# Shaping a minibinder against an Aquimarina DUF1801 protein

The target is a DUF1801 domain-containing protein from Aquimarina.

Target sequence: MNPVETYIFEQSENKQQILTFFHDLFVNQYGLTANIKWKIPTYYGKTWVTYLNPDKKKDGIHVCFVRGNELSEKHSILKAEGRKMVKSMYVDSLDKIPYEQFIDCIKEAITLDKTVKYKAPNSKK

Starting minibinder: SEAEEAAEAAREELGLEVAVVKSFSDDKTEELIRDIGRGEFEPQDAAEFIMAVMATGNKKHSKKVEEMMAGLSEERRRQIEAKMRERLAAMQ

Backbone model:
């Protein structure tokens, strides 16, 4: 098993189902490159697009977009939760995944990665 | 100054990594620091995480990183520091 598959296998049965769904979507449908970084599954195009962060206490997964603040604000399924950049959707069952709305998010995030260079907020001027 | 411009460029190149680290709970960040201290990361991954944590400006986490690094063997510390220098040089 590759490192991401090993990571997924180590999770609770419910988390495994959710992680497997998003891993397959990101890699097989959208061609992102998967890795384990800092003990979480990460997904790259030209740069870091998404990551999957299992909740420590609850039996669900935070599906995270690194440049969430640069995605359209119409994506109501993504929450900033006080963070300046990352936006995420919390998922605790396959049946609750808002598939078409999520596809809109991931397609925009991949386009953003391909076409807009990330620029950190500049503290000067 | 050139030093200020170099520091700004380094922060810009780590911006995505910093954003991800900022999204972690305090408990997760502290656990990852402990994991590095136990030798659970390759030097390159440890170096990148440490640089991202330090760039967040969180003083509690920065102190824990410094304490963890001081507790490493000299060989392990040198390996991680070499990767940090390598990463900084690549940003120039």
């Amino acid at each position: 098993m590759n490192p991401v598959e090993t990571y997924i296998f180590e999770q609770s049965e419910n988390k495994q189902q959710i992680l497997t769904f998003f891993h397959d979507l990101f890699v097989n449908q959208y061609g992102l490159t998967a890795n384990i970084k800092w003990k979480i599954p990460t997904y790259y195009g030209k740069t870091w697009v998404t990551y999957l962060n299992p909740d420590k206490k609850k039996d669900g997964i935070h599906v995270c977009f690194v440049r969430g603040n640069e995605l359209s604000e119409k994506h109501s399924i993504l929450k900033a939760e006080g963070r300046k950049m990352v936006k995420s959707m919390y998922v605790d069952s396959l049946d609750k995944i808002p598939y078409e709305q999520f596809i809109d998010c991931i397609k925009e995030a991949i386009t953003l990665d391909k076409t807009v260079k990330y620029k950190a907020p500049n503290s000067k001027k | 100054s050139e030093a200020e411009e170099a520091a700004e460029a380094a922060r810009e190149e780590l911006g995505l990594e910093v954003a991800v680290v900022k999204s972690f709970s305090d408990d997760k960040t502290e656990e990852l620091i402990r994991d590095i201290g136990r030798g659970e990361f390759e030097p390159q991954d440890a170096a990148e995480f440490i640089m991202a944590v330090m760039a967040t400006g969180n003083k509690k986490h920065s102190k824990k990183v410094e304490e963890m690094m001081a507790g490493l063997s000299e060989e392990r510390r040198r390996q991680i520091e070499a990767k940090m220098r390598e990463r900084l040089a690549a940003m120039q």

Every structure and binding outcome here is a computer prediction, not a measurement.

## Around the target's W38 and K39

In the model, F49M, in the binder's third helix, appears to compromise binding. Both phenylalanine and methionine rest against the target's W38, but a flexible chain may support the tryptophan less well than a flat ring. The binder's D35 also stops packing against the target's K39.

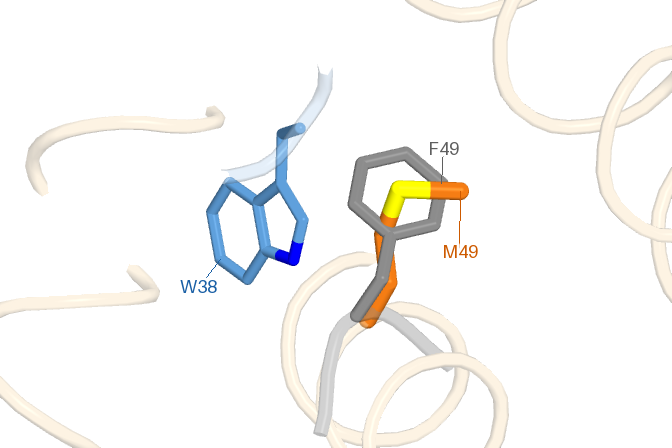
F49M beside the target's W38, with the old side chain gray, the new one orange and target residues blue. The close-ups each come from a single predicted structure, whose polar contacts are dashed; the text goes by what most predictions agree on, which may be fewer bonds.

The F41Y mutant is predicted to lose affinity for the target. This binder loop position still touches the target's W38 and K39, while the binder's D35 again loses its packing against K39. The added hydroxyl may be awkward to accommodate here. The starting design stays.

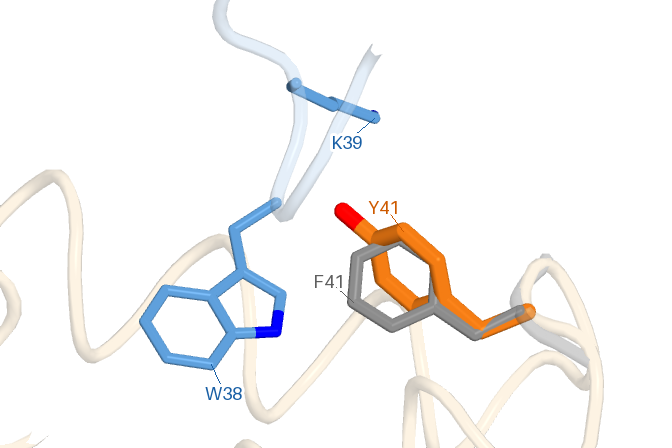
F41Y with the target's W38 and K39.

## The first helix and the target's tail

So, E8R versus the best design so far: they are expected to bind about the same. The binder's E8 hydrogen-bonds to the target's S123, whereas arginine finds no lasting partner, which suggests that the bond is worth little.

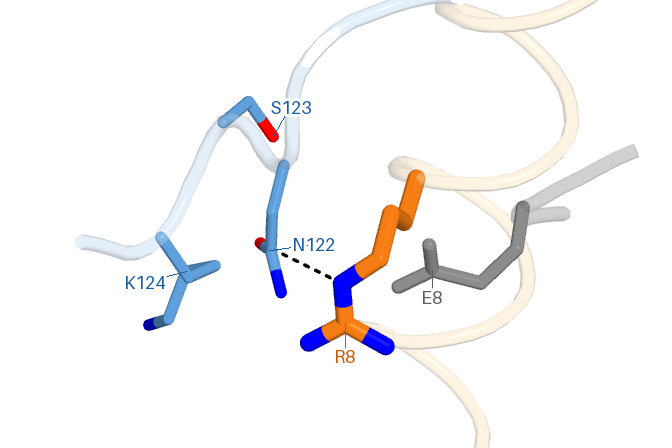
E8R with the target's N122, S123 and K124.

Try L16A, and modelled binding holds steady. Leucine lies against the target's V66, R67 and Y118, while alanine has only a backbone hydrogen bond to Y118. The contacts leave it unclear why losing that packing costs so little.

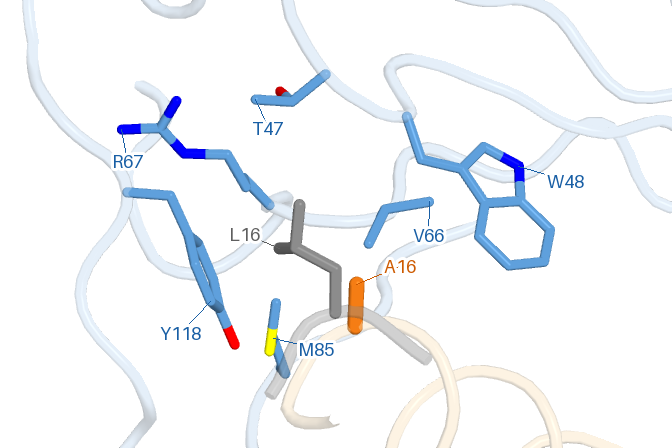
L16A among target residues including V66, R67 and Y118.

By prediction, E8D appears to be neutral. The shorter acid gives up the hydrogen bond to the target's S123 and merely grazes its K125.

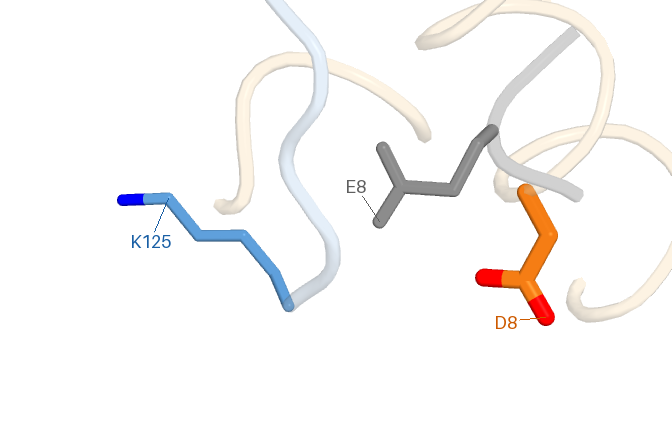
E8D near the target's K125, with the old binder laid onto the new pose.

The E4Y mutant is expected to keep about the same affinity. Tyrosine forfeits a salt bridge to the target's K124 and makes no stable replacement. Ion pairs near chain ends are often mobile and bathed in water, which may be why this one seems dispensable. None of these mutations is kept.

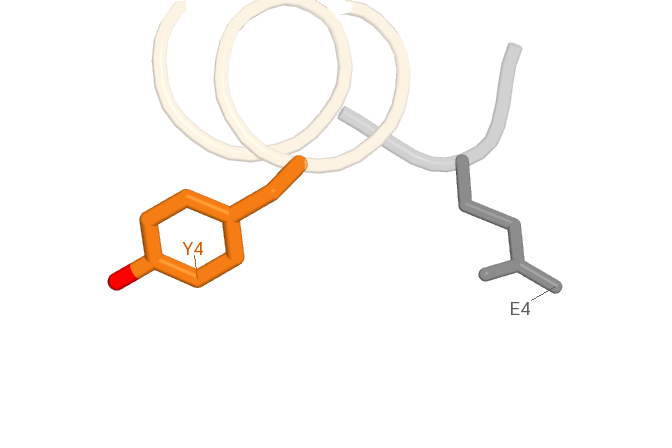
E4Y, with the old binder laid onto the new pose and no target residue close enough to draw.

## Along the first helix and into the second

Set K28E against the best design so far, still the starting sequence, and predicted binding is level. In the binder's second helix, K28 only brushes the target's W38, K39, I40 and N53. Glutamate hydrogen-bonds to N53 and leans on the target's K56, but these contacts bring no clear net benefit.

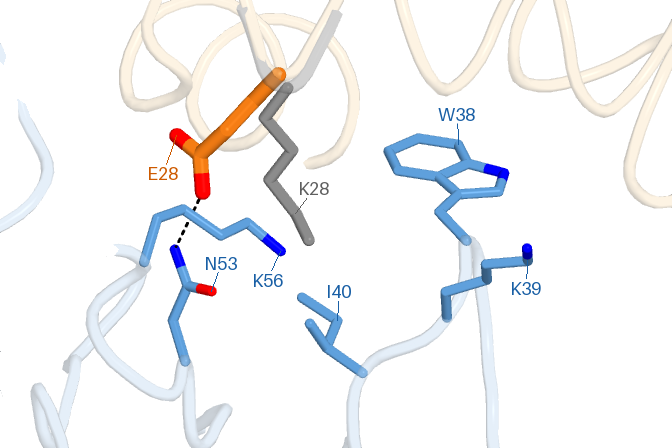
K28E with the target's W38, K39, I40, N53 and K56.

With F24L, modelled binding drops sharply. F24, in the loop after the binder's first helix, sits against the target's W38 and I40, and leucine holds on to neither. That loss may contribute, though contacts alone need not account for so large a drop.

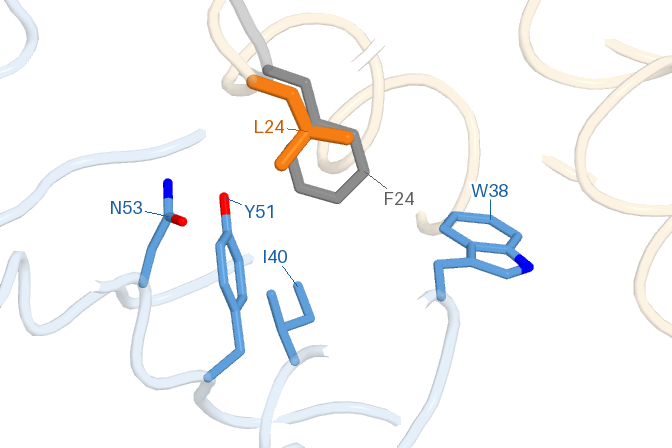
F24L with the target's W38, I40, Y51 and N53.

According to the model, E8A makes little difference to binding. Alanine loses the hydrogen bond to the target's S123 and forms nothing lasting in its place. With three different replacements tolerated, the binder's position 8 looks peripheral.

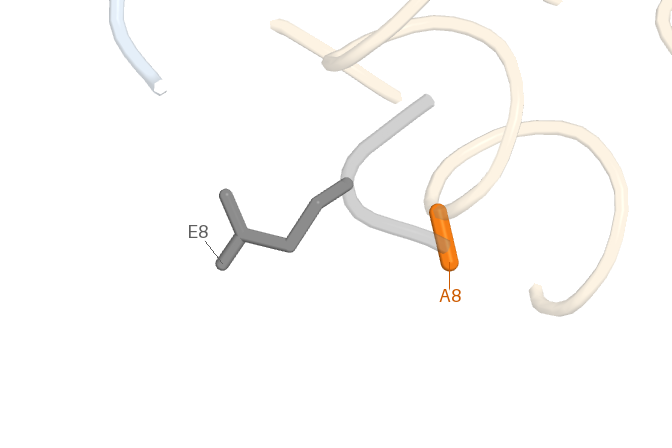
E8A, with the old binder overlaid on the new pose and no target residue near enough to show.

The F24W mutant is predicted to lose affinity. Tryptophan keeps contact with the target's W38, leaves its I40 and hydrogen-bonds to its Y51. The binder's L16, E17 and D45 gain contacts, but its V20 and L32 come away from W38, and its S23 loses a hydrogen bond to Y51. The larger ring seems to disturb its neighbours, and F24 stays.

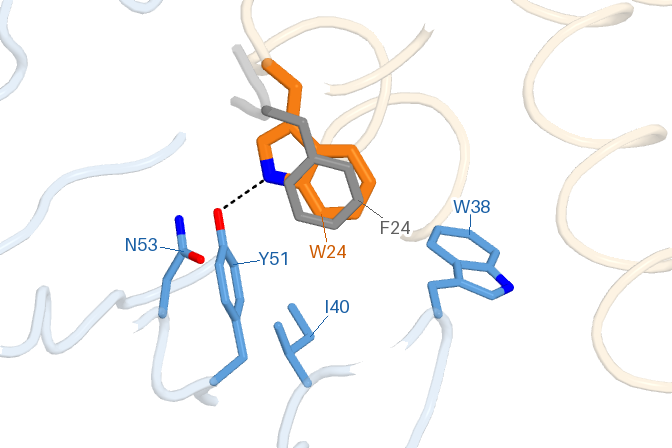
F24W with the target's W38, I40, Y51 and N53.

## Facing the target from K37 to K56

So, F41L versus the best design so far: the mutant is predicted to bind tighter. Leucine touches the target's W38 and K39 just as phenylalanine does, so the contacts don't explain the gain. Given the tyrosine result, a smaller nonpolar side chain may simply fit this loop better. F41L is carried forward.

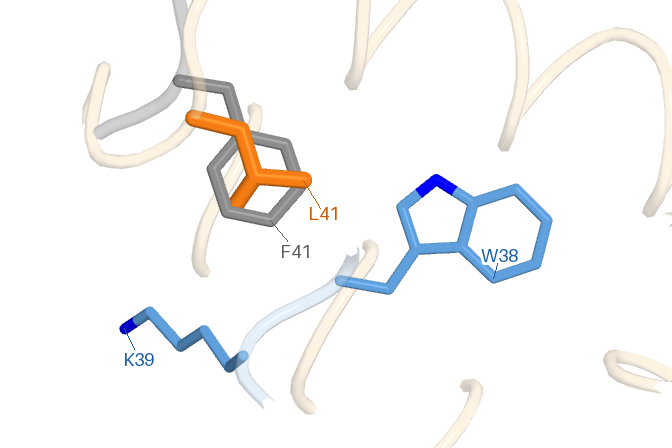
F41L with the target's W38 and K39.

Add K28Q, and modelled binding rises. Glutamine replaces lysine's glancing contacts with a hydrogen bond to the target's N53 and packing against its K56, although the binder's E17 loses a salt bridge to the target's K37.

Glutamate reaches the same two partners without a gain. A neutral amide may be cheaper to pull out of water than an acid, but the comparison is imperfect because only the glutamine mutant carries F41L. The best design so far now has F41L and K28Q.

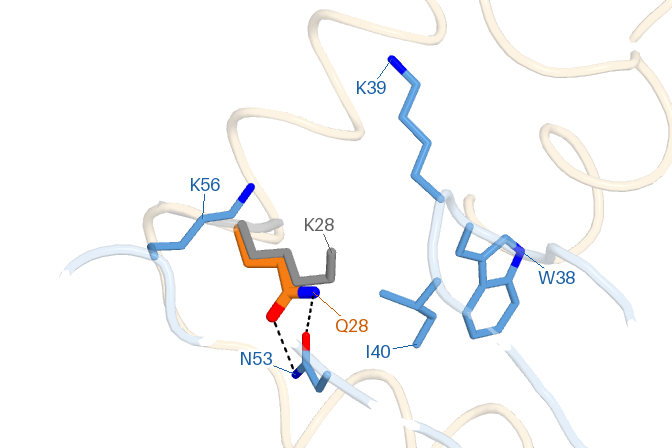
K28Q with the target's W38, K39, I40, N53 and K56.

In the prediction, D45E appears to be neutral. D45, in the binder's third helix, already makes a backbone hydrogen bond to the target's W38. Glutamate keeps it, adds a bond to W38's backbone and lies against the target's K37 and W38. The extra contacts bring no clear advantage, so D45 stays.

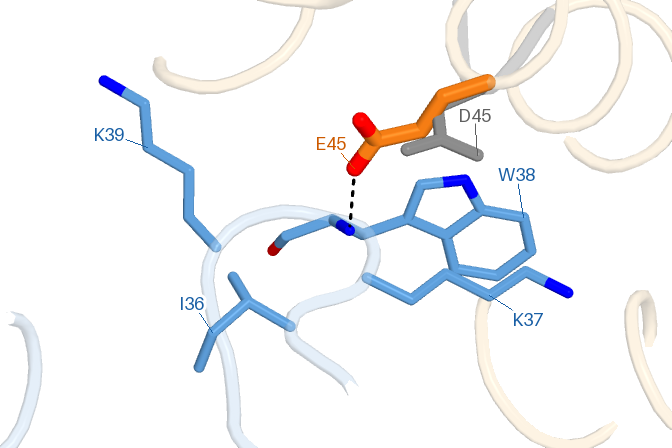
D45E with the target's I36, K37, W38 and K39.

The F24Y mutant is expected to lose a great deal of affinity. Tyrosine still meets the target's W38 but no longer its I40, and the binder shifts on the target. Perhaps the extra hydroxyl cannot be housed where the phenylalanine ring sits.

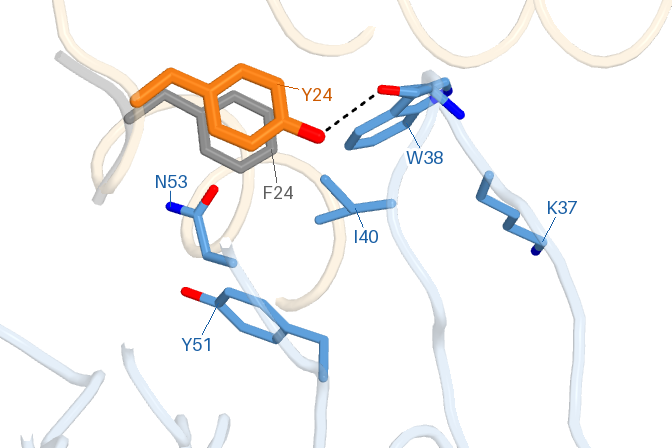
F24Y with the target's K37, W38, I40, Y51 and N53.

Compare E31R with the best design so far, and computed binding is about equal. The binder's E31 forms a salt bridge with the target's K56, while arginine rests against that lysine despite their like charges. Packing may offset the repulsion, or water may screen it.

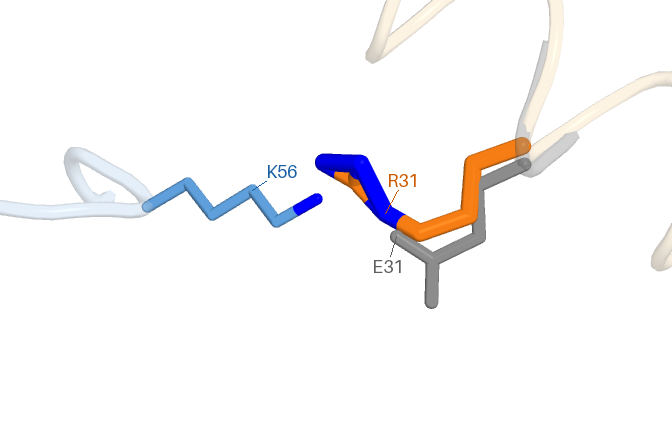
E31R beside the target's K56.

Try E48V, and binding holds steady, per the model. The binder's E48 pairs with the target's K37 and presses against its W38, whereas valine scarcely reaches either. This salt bridge also seems expendable on its own. Neither E31R nor E48V is kept.

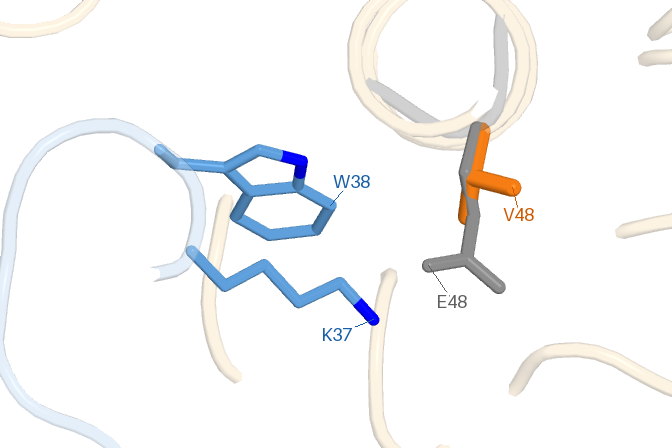
E48V with the target's K37 and W38.

## Near the target's Y118 and Y51

In the model, G15A appears to boost binding. Glycine, in the binder's first helix, only skims the target's M85 and Y118, while alanine settles against Y118. The binder's E12 now meets that ring too, and its E17 packs against the target's K37 and regains their salt bridge.

The added methyl may fill a small gap, and it may also steady the helix, since alanine favors helices much more than glycine does. G15A joins the best design so far.

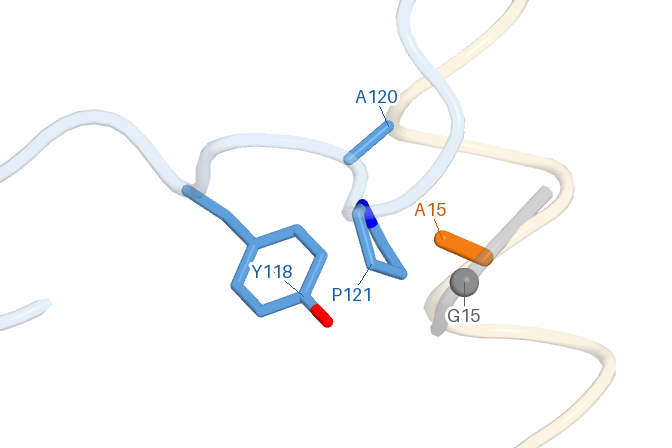
G15A with the target's Y118, A120 and P121.

The F24T mutant is predicted to keep the affinity of that design. Threonine has no stable hold on the target's W38 or I40, and the binder's S23 loses its bond to the target's Y51. Elsewhere, the binder's E8 gains a salt bridge to the target's K117, and its E12 touches the target's T47 and hydrogen-bonds to the backbone of Y118.

These gains may compensate, or the three mutations now in place may make F24 less important. Either way, losing the ring's contacts cannot be the whole explanation for the leucine result.

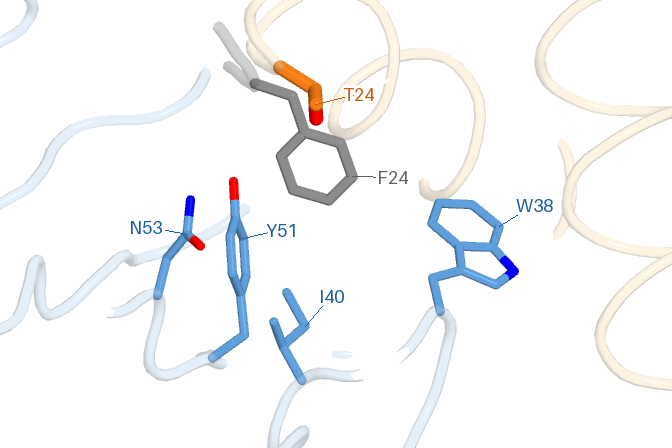
F24T with the target's W38, I40, Y51 and N53.

So, E12D versus the best design so far, which retains F24: they are modelled to bind about the same. Aspartate keeps contact with the target's Y118, adds its K119 and hydrogen-bonds to the backbone of its A120. The binder's L16 trades the target's T47 for M85, and the binder's D45 loses a hydrogen bond to the target's W38. Gains and losses may cancel, and E12 stays.

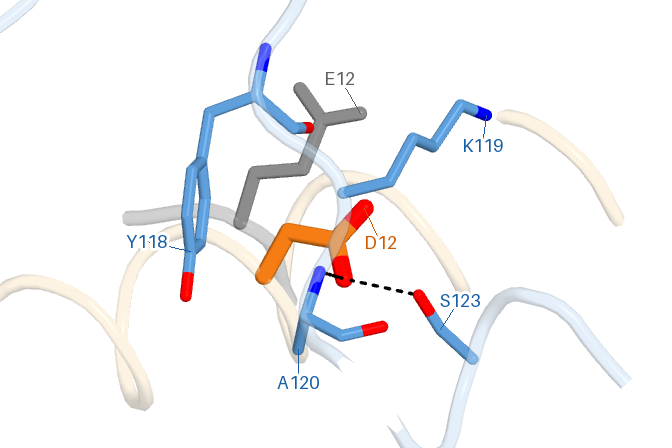
E12D with the target's Y118, K119, A120 and S123.

## The whole interface

The best design overall carries G15A, K28Q and F41L. It is predicted to bind far better than the starting design, and its interface is modelled with confidence.

Final sequence: SEAEEAAEAAREELALEVAVVKSFSDDQTEELIRDIGRGELEPQDAAEFIMAVMATGNKKHSKKVEEMMAGLSEERRRQIEAKMRERLAAMQ

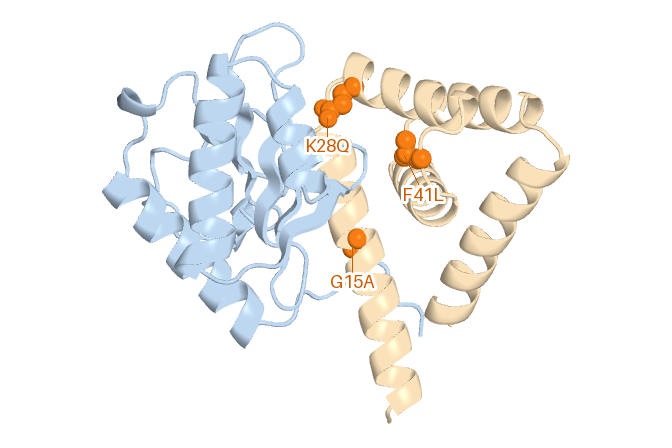
The final complex, with the target pale blue, the binder pale orange and the side chains changed by G15A, K28Q and F41L as orange spheres.

The predictions favor a binder that surrounds the target's W38 with nonpolar side chains, here V20, V21, F24, L32, F49 and A52, with D45 supplying hydrogen bonds. The binder's first helix also covers the target's W48, Y51, V66, M85 and Y118. Binder acids pair with nearby target lysines, E17 and E48 with K37, and D35 and E40 with K39. Many of these positions go unmutated, so their individual worth is unknown.

The favored changes to the binder are modest ones: alanine at 15 against the target's Y118, a neutral amide at 28 to bond with the target's N53, and leucine at 41 against the target's K39. Phenylalanine is preferred to methionine at 49, and nothing tried beats it at 24, although threonine matches it in the improved design.

The predictions argue against tyrosine at binder position 41 and against tryptophan at 24, and more strongly against leucine or tyrosine at 24. They show little to gain from the substitutions tried at 4, 8, 12, 16, 31, 45 and 48, even where these add contacts.